# Designing a minibinder against LolB

The target is the outer-membrane lipoprotein LolB from Burkholderiales.

Target sequence: MACVSLIQRLALHSLAAIAVCTGVGCAQYSGLQAKPSVDGAERWQGRIAVLVESSPKQAFSANFDLQGNSQNGQMELSTTLGTTLAQLRWSTQEAQLEAGGTTRTFPSLRELTLAAMGAELPLDALLQWLRGVPASSEGWQSDLREFESGRLNAQRLKPEPRVDLKIIMDR

Starting binder sequence: SFSIEELEEIIKEVEKNLESVKNQIKKLESDEEDDSEEKKIKLKYLKFPKKMLEVQLKDLKEELKEQQ

The predicted pose of the binder on its target:
Amino acid sequence: MACVSLIQRLALHSLAAIAVCTGVGCAQYSGLQAKPSVDGAERWQGRIAVLVESSPKQAFSANFDLQGNSQNGQMELSTTLGTTLAQLRWSTQEAQLEAGGTTRTFPSLRELTLAAMGAELPLDALLQWLRGVPASSEGWQSDLREFESGRLNAQRLKPEPRVDLKIIMDR
Amino acid sequence: SFSIEELEEIIKEVEKNLESVKNQIKKLESDEEDDSEEKKIKLKYLKFPKKMLEVQLKDLKEELKEQQ
């Protein structure tokens, strides 16, 4: 069975976008998880939810810890109990997803976010939204009306399917 | 944290996703005469997402419980 493209498309259509393999449940969050901010590096922590209006619908939710910018950065996705679901790392040369003790490389940050969270996210615009700046991104609308209370919503209206993004930032 | 209403909405959608995956697995497994490699690959690609949805659902439900 050498060709998996058809089967991948049929079997992975809605569900392969959920990016977490069987992970190692490890509480590595005590004191040793200090991630210092350096000049030019920004850090955000909070809760993210991604809802994709596909058929069937897709939903993803996790705690996140995001550092860097669209050219170089990292994001940890975890449960509220502290289990790491995935580690995302990107640079100008590659985008990587570490989950379940394996590492997968992707050609772009958008494909990395699709694999990890179920939707292609416009990280350039997202980082501006996290600063409270209403940056434009094709097909997306942001809602920053509750930004001062730590809430950010955005929607991709085109192309279909619609994607709903909700972020709650830690204070 | 998400509000109770937001958590309930997300939980509802994750439950629907999980039910859809379970039904697809059930449909594939009900054809016991189909022993093709294609069927085996389809089942493999459904069982990982099923497990991940179960983990997320458990986490979301615990978060909801803690807010009540």

All structures here are predicted, and the outcomes are computed from them rather than measured.

## Trial 1: P49→K

If we introduce P49→K into the starting binder, should we expect it to improve? Yes, a large improvement is predicted, and this variant becomes the template for further mutations.

The starting binder has no reliable placement on LolB. K49, in helix 2, makes no lasting target contact, so contacts do not explain the gain. Removing a helix-disrupting proline may help the binder hold its shape.

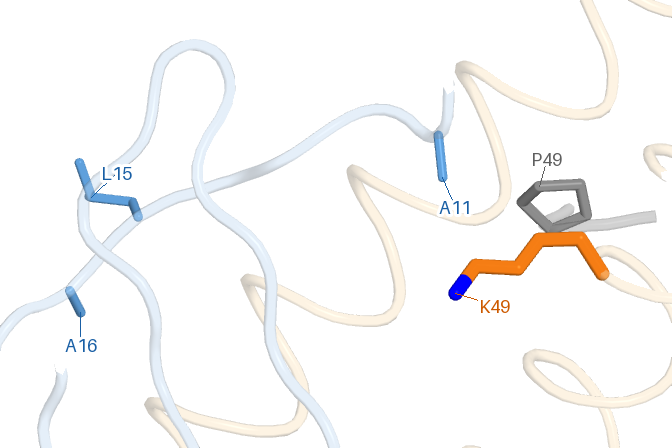
P49→K, with the old side chain in gray, the new one in orange, and target A11, L15 and A16 in blue. Only one of the repeated predictions is pictured each time, with dashes for its possible hydrogen bonds; the text follows the consensus of the predictions, so the two can differ.

## Trial 2: S3→D, K16→V and V55→I

Would swapping the template for the S3→D, K16→V, V55→I variant improve binding? No, the prediction is a lateral change, and the template stays.

Loop position 3 grazes target R151 either way, V16 only brushes target K57, and I55 loosens valine's packing against target T79 and L85. Along helix 1, gained and lost contacts may cancel out.

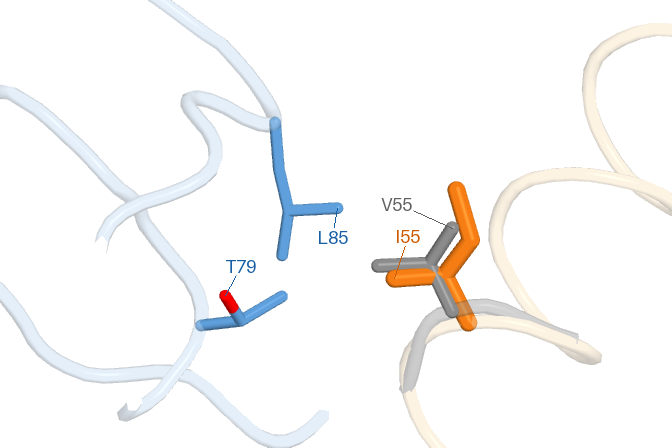
V55→I beside target T79 and L85.

## Trial 3: Q56→M and E63→H

Does predicted binding rise after Q56→M and E63→H? Yes, it rises sharply, and both mutations enter the template.

In helix 2, M56 gives up glutamine's hydrogen bond to the target's S61 backbone and rests against both F60 and S61. H63 replaces a salt bridge to target R47 with hydrogen bonds to R47 and T80. Flexible, nonpolar methionine plausibly suits the F60 ring, but neither mutation is tested alone.

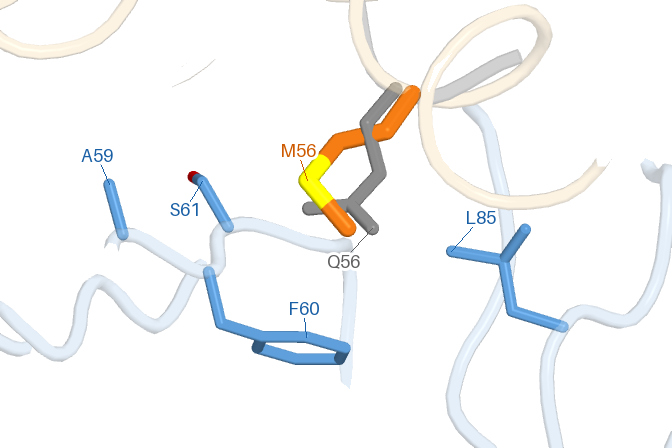
Q56→M among target A59, F60, S61 and L85.

## Trial 4: E9→Y

Should we expect E9→Y to improve the binder? No, expect a decline.

E9, in helix 1, only skims target L51, whereas tyrosine packs against it, and binder H63 adds packing against target T80. These extra contacts do not explain the loss, so more contact need not mean a better design.

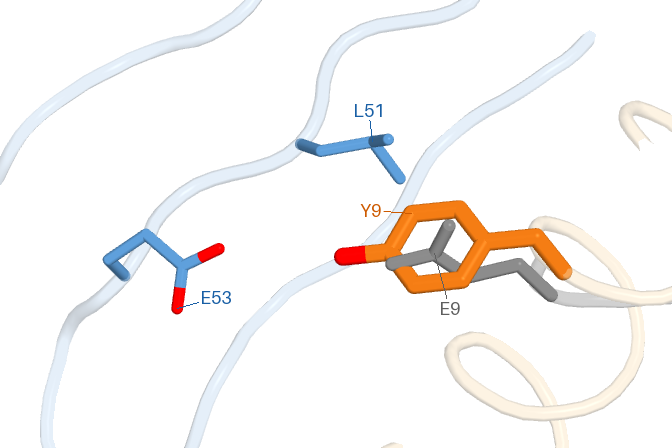
E9→Y near target L51 and E53.

## Trial 5: S3→R, E6→Q and E9→T

Would a variant with S3→R, E6→Q and E9→T outperform the template? No, a setback is predicted.

R3 forms a salt bridge with target E146 but sits close to the like charge of R151. Q6 still lies against target K166 but loses glutamate's salt bridges to R151 and K166, while T9 only grazes target L51. A poorer charge match with this basic patch is a likely, though not isolated, cause.

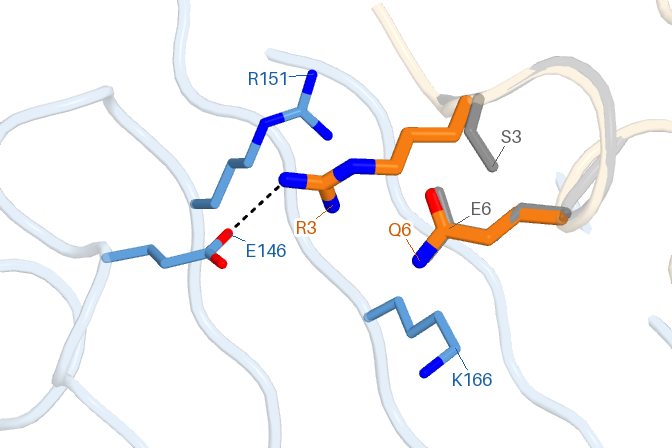
E6→Q and S3→R with target E146, R151 and K166.

## Trial 6: F2→L

Does modelled binding rise after F2→L? No, it stays flat, and the template keeps F2.

This loop phenylalanine nestles against target R47, I48, A49, K166 and I168. Leucine reaches all but I48, although binder E6 loses its salt bridge to K166. A smaller hydrophobic side chain appears sufficient here.

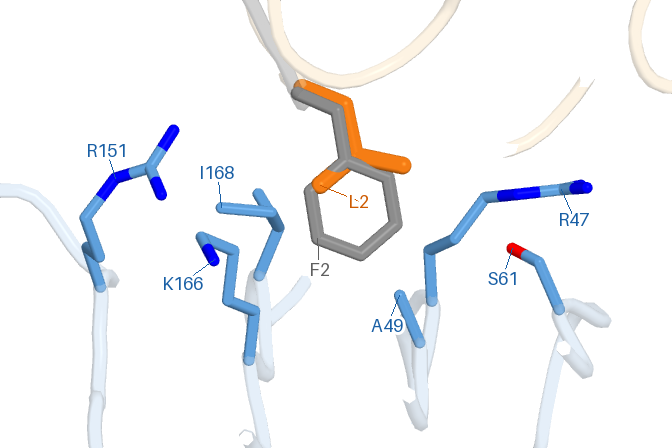
F2→L, with the old binder laid onto the new pose, near target R47, A49, K166 and I168.

## Trial 7: N17→D and D59→F

If we introduce N17→D and D59→F, should the binder improve? No, expect a steep decline.

The variant cannot be placed reliably. In the template, N17 hydrogen-bonds to the target backbone at K57 and A59, while binder D59 pairs with target R47 and hydrogen-bonds to T80. The mutations probably disturb a polar anchor on each helix.

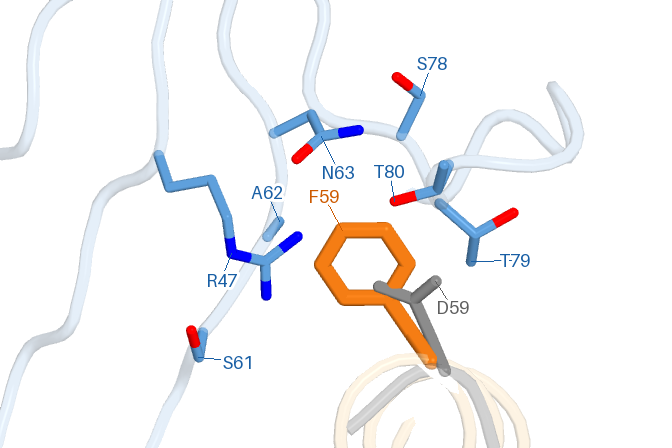
D59→F, with the variant laid onto the earlier design's pose, near target R47, S61, T79 and T80.

## Trial 8: D59→H

Would replacing the template with the D59→H variant help? No, the prediction is a major setback.

Histidine keeps the hydrogen bonds to target T80 but loses the salt bridge to R47. The binder shifts, and its H63 loses a hydrogen bond to T80. The ring may fit poorly where the short aspartate sits, and the lost charge may contribute.

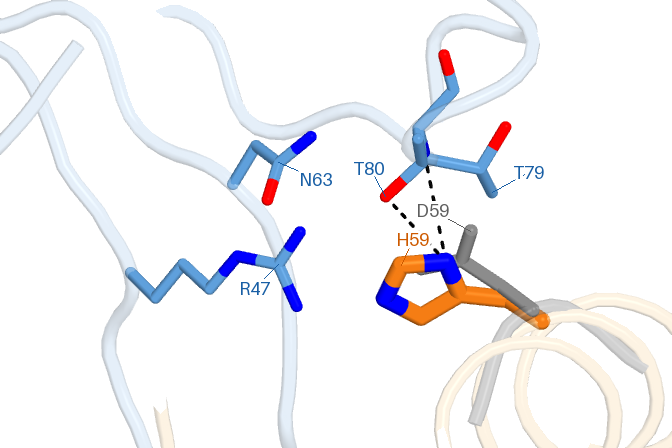
D59→H among target R47, N63, T79 and T80.

## Trial 9: N17→D

Does computed binding rise after N17→D alone? No, it falls sharply.

D17 keeps contact with target Q58 and the A59 backbone but loses the hydrogen bond to the K57 backbone. Asparagine can donate a hydrogen bond to a backbone carbonyl and aspartate cannot, which may explain the loss. Binder E13 also loses its packing against target K57, and binder H63 lets go of target R47.

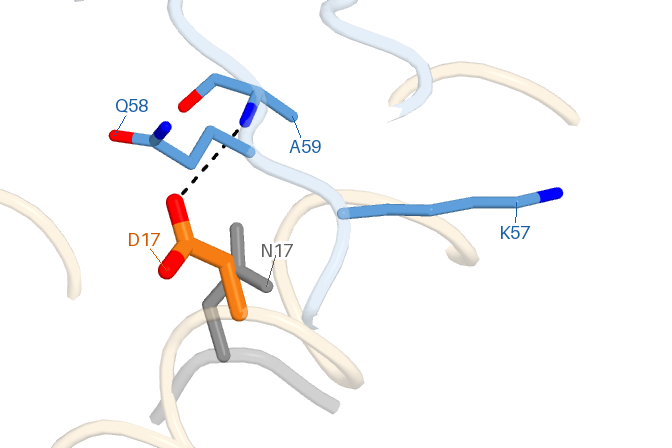
N17→D alongside target K57, Q58 and A59.

## Trial 10: E6→S

Should we expect a better binder from E6→S? No, expect a large decline.

E6, in helix 1, forms salt bridges with target R151 and K166. Serine holds no lasting contact, and the binder shifts. Glutamate's reach and negative charge both seem to matter.

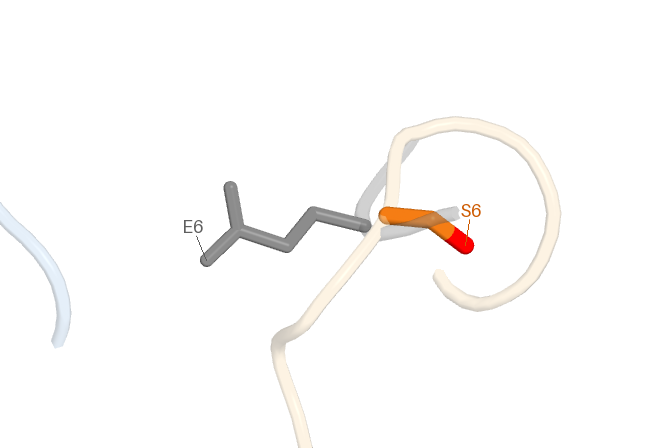
E6→S, with the old binder laid onto the new pose and no target residue drawn.

## Trial 11: V55→R and L60→Y

Would trading the template for the V55→R, L60→Y variant improve binding? No, a severe setback is predicted, with no dependable placement on LolB.

In the template, V55 rests against target T83 and L85, and L60 brushes target R47 and S61. Arginine may put charge against a largely nonpolar patch, and tyrosine may crowd its site. Either could be responsible.

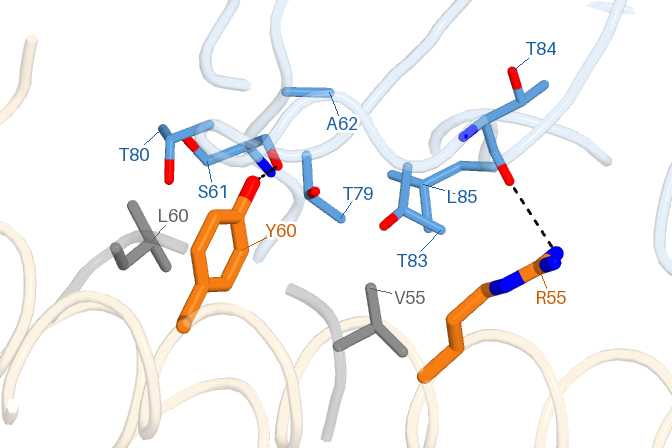
V55→R and L60→Y near target S61, T79, T83 and L85.

## Trial 12: S3→Y and E6→W

Does predicted binding rise after S3→Y and E6→W? No, it falls a long way.

Y3 lies against target I168, and W6 against target A49, D164 and K166, but both of glutamate's salt bridges disappear. The binder shifts, gaining contacts through I10 while its F2 leaves target R47, A49 and I168. Aromatic packing apparently cannot make up for these losses.

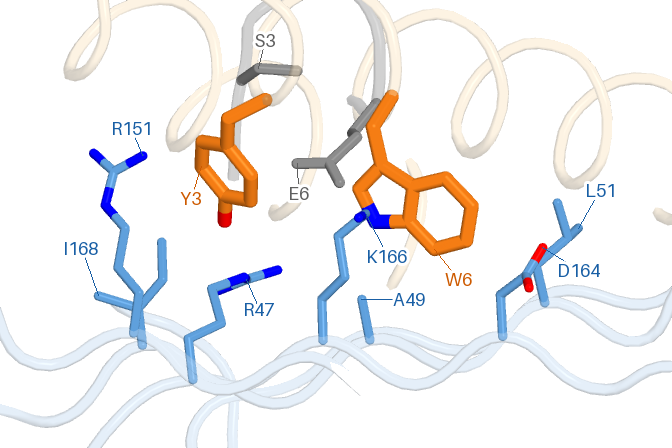
E6→W and S3→Y, with the old binder laid onto the new pose, near target A49, R151, D164, K166 and I168.

## Trial 13: F2→L, E6→Q and M56→I

If we combine F2→L, E6→Q and M56→I, should the binder improve? No, expect a steep decline.

No reliable complex emerges. F2→L is tolerated alone, so suspicion falls on the other mutations. Q6 lacks the charge to pair with target R151 and K166, and branched I56 may fit against target F60 less well than methionine.

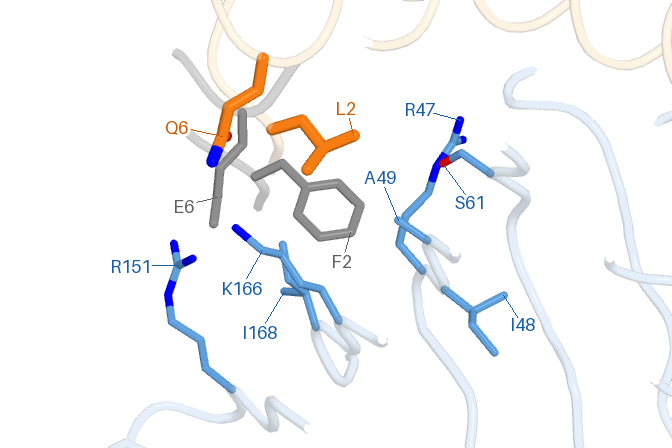
F2→L and E6→Q with target R47, A49, R151, K166 and I168.

## Trial 14: S20→I, V55→L and L60→D

Would a variant with S20→I, V55→L and L60→D beat the template? Yes, an improvement is predicted, and all three mutations are carried forward.

I20, in helix 1, packs against target P56, where serine makes no lasting contact. L55 keeps valine's contact with target L85 but not T83. D60 turns a glancing touch into a salt bridge with target R47 and a hydrogen bond with S61. Each looks chemically well matched, but their shares of the gain are unknown.

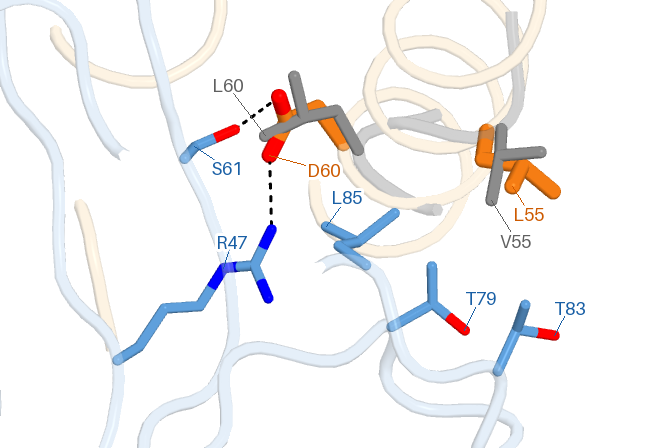
V55→L and L60→D with target R47, S61, T79, T83 and L85.

## Trial 15: M52→V, D60→L and H63→E

Does modelled binding rise after M52→V, D60→L and H63→E? No, it stays flat, and the template stands.

Binder position 52 only grazes the target either way. L60 loses the salt bridge to target R47, while E63 gains one and gives up histidine's hydrogen bond to target T80. R47 may accept an acidic partner from either position.

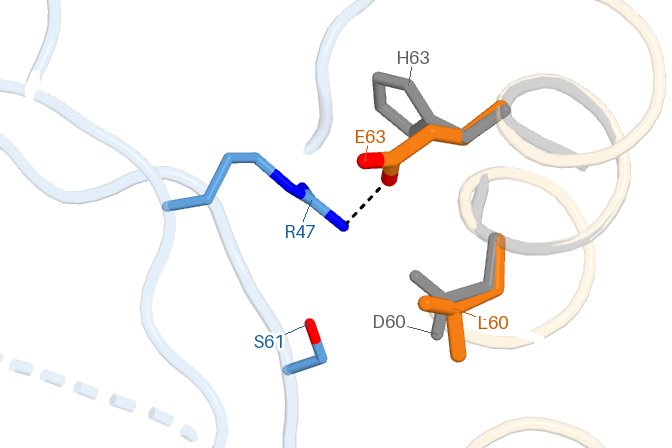
H63→E and D60→L, with the old binder laid onto the new pose, beside target R47 and S61.

## Trial 16: E13→R and D59→N

Should we expect E13→R and D59→N to improve the binder? No, expect no meaningful change, and neither is kept.

R13 adds a salt bridge to target E53 and hydrogen bonds to the target backbone at V52 and Q58. However, it approaches the positive target K57, and binder N17 loses its contacts with target Q58 and A59. N59 gives up the salt bridge to target R47 but keeps the T80 hydrogen bonds. Compact, polar shape may therefore matter more than charge at position 59, unless R13 masks a loss.

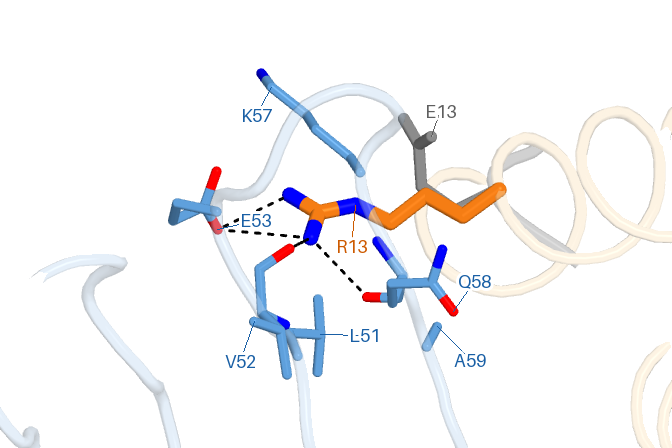
E13→R among target L51, V52, E53, K57, Q58 and A59.

## Trial 17: E13→D

Would swapping the template for the E13→D variant improve binding? No, a lateral change is predicted, and E13 stays.

The shorter aspartate still lies against target K57 but no longer reaches L51, suggesting that this particular contact contributes little.

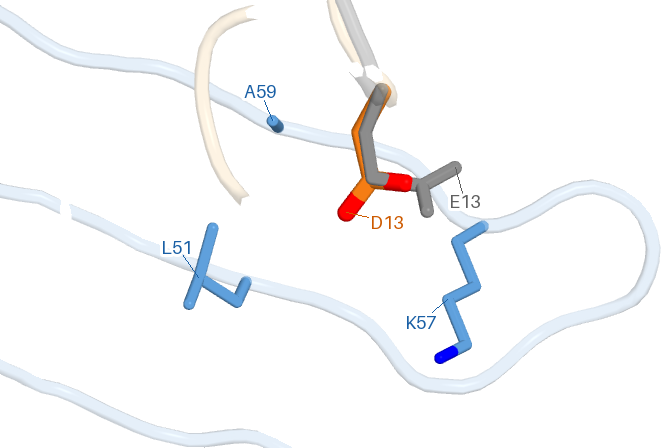
E13→D near target L51, K57 and A59.

## What LolB wants from a binder

The best design comes from trial 14 and carries S20→I, P49→K, V55→L, Q56→M, L60→D and E63→H. It has a confidently modelled interface and is predicted to bind far better than the starting binder.

Final binder sequence: SFSIEELEEIIKEVEKNLEIVKNQIKKLESDEEDDSEEKKIKLKYLKFKKKMLELMLKDDKEHLKEQQ

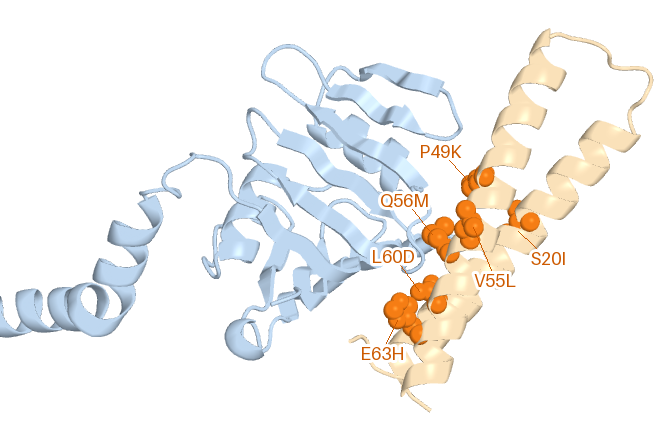
The final complex, with the target in pale blue, the binder in pale orange, and side chains that differ from the start as orange spheres.

On helix 1, the predictions favor glutamate at position 6 for target R151 and K166, and asparagine at 17 for the target backbone at K57 and A59. Hydrophobic side chains suit position 2 (phenylalanine or leucine) near target A49 and I168, and probably position 20 near target P56.

On helix 2, they favor lysine over proline at 49 and a compact polar residue at 59 for target T80. Combined mutations also point to methionine at 56 against target F60, an aliphatic residue at 55 against target L85, and an acid at 60 or 63 for target R47.

The predictions argue against serine at 6, tyrosine at 9, aspartate at 17 and histidine at 59. Less certainly, they discourage other uncharged residues at 6, and arginine at 55 together with tyrosine at 60.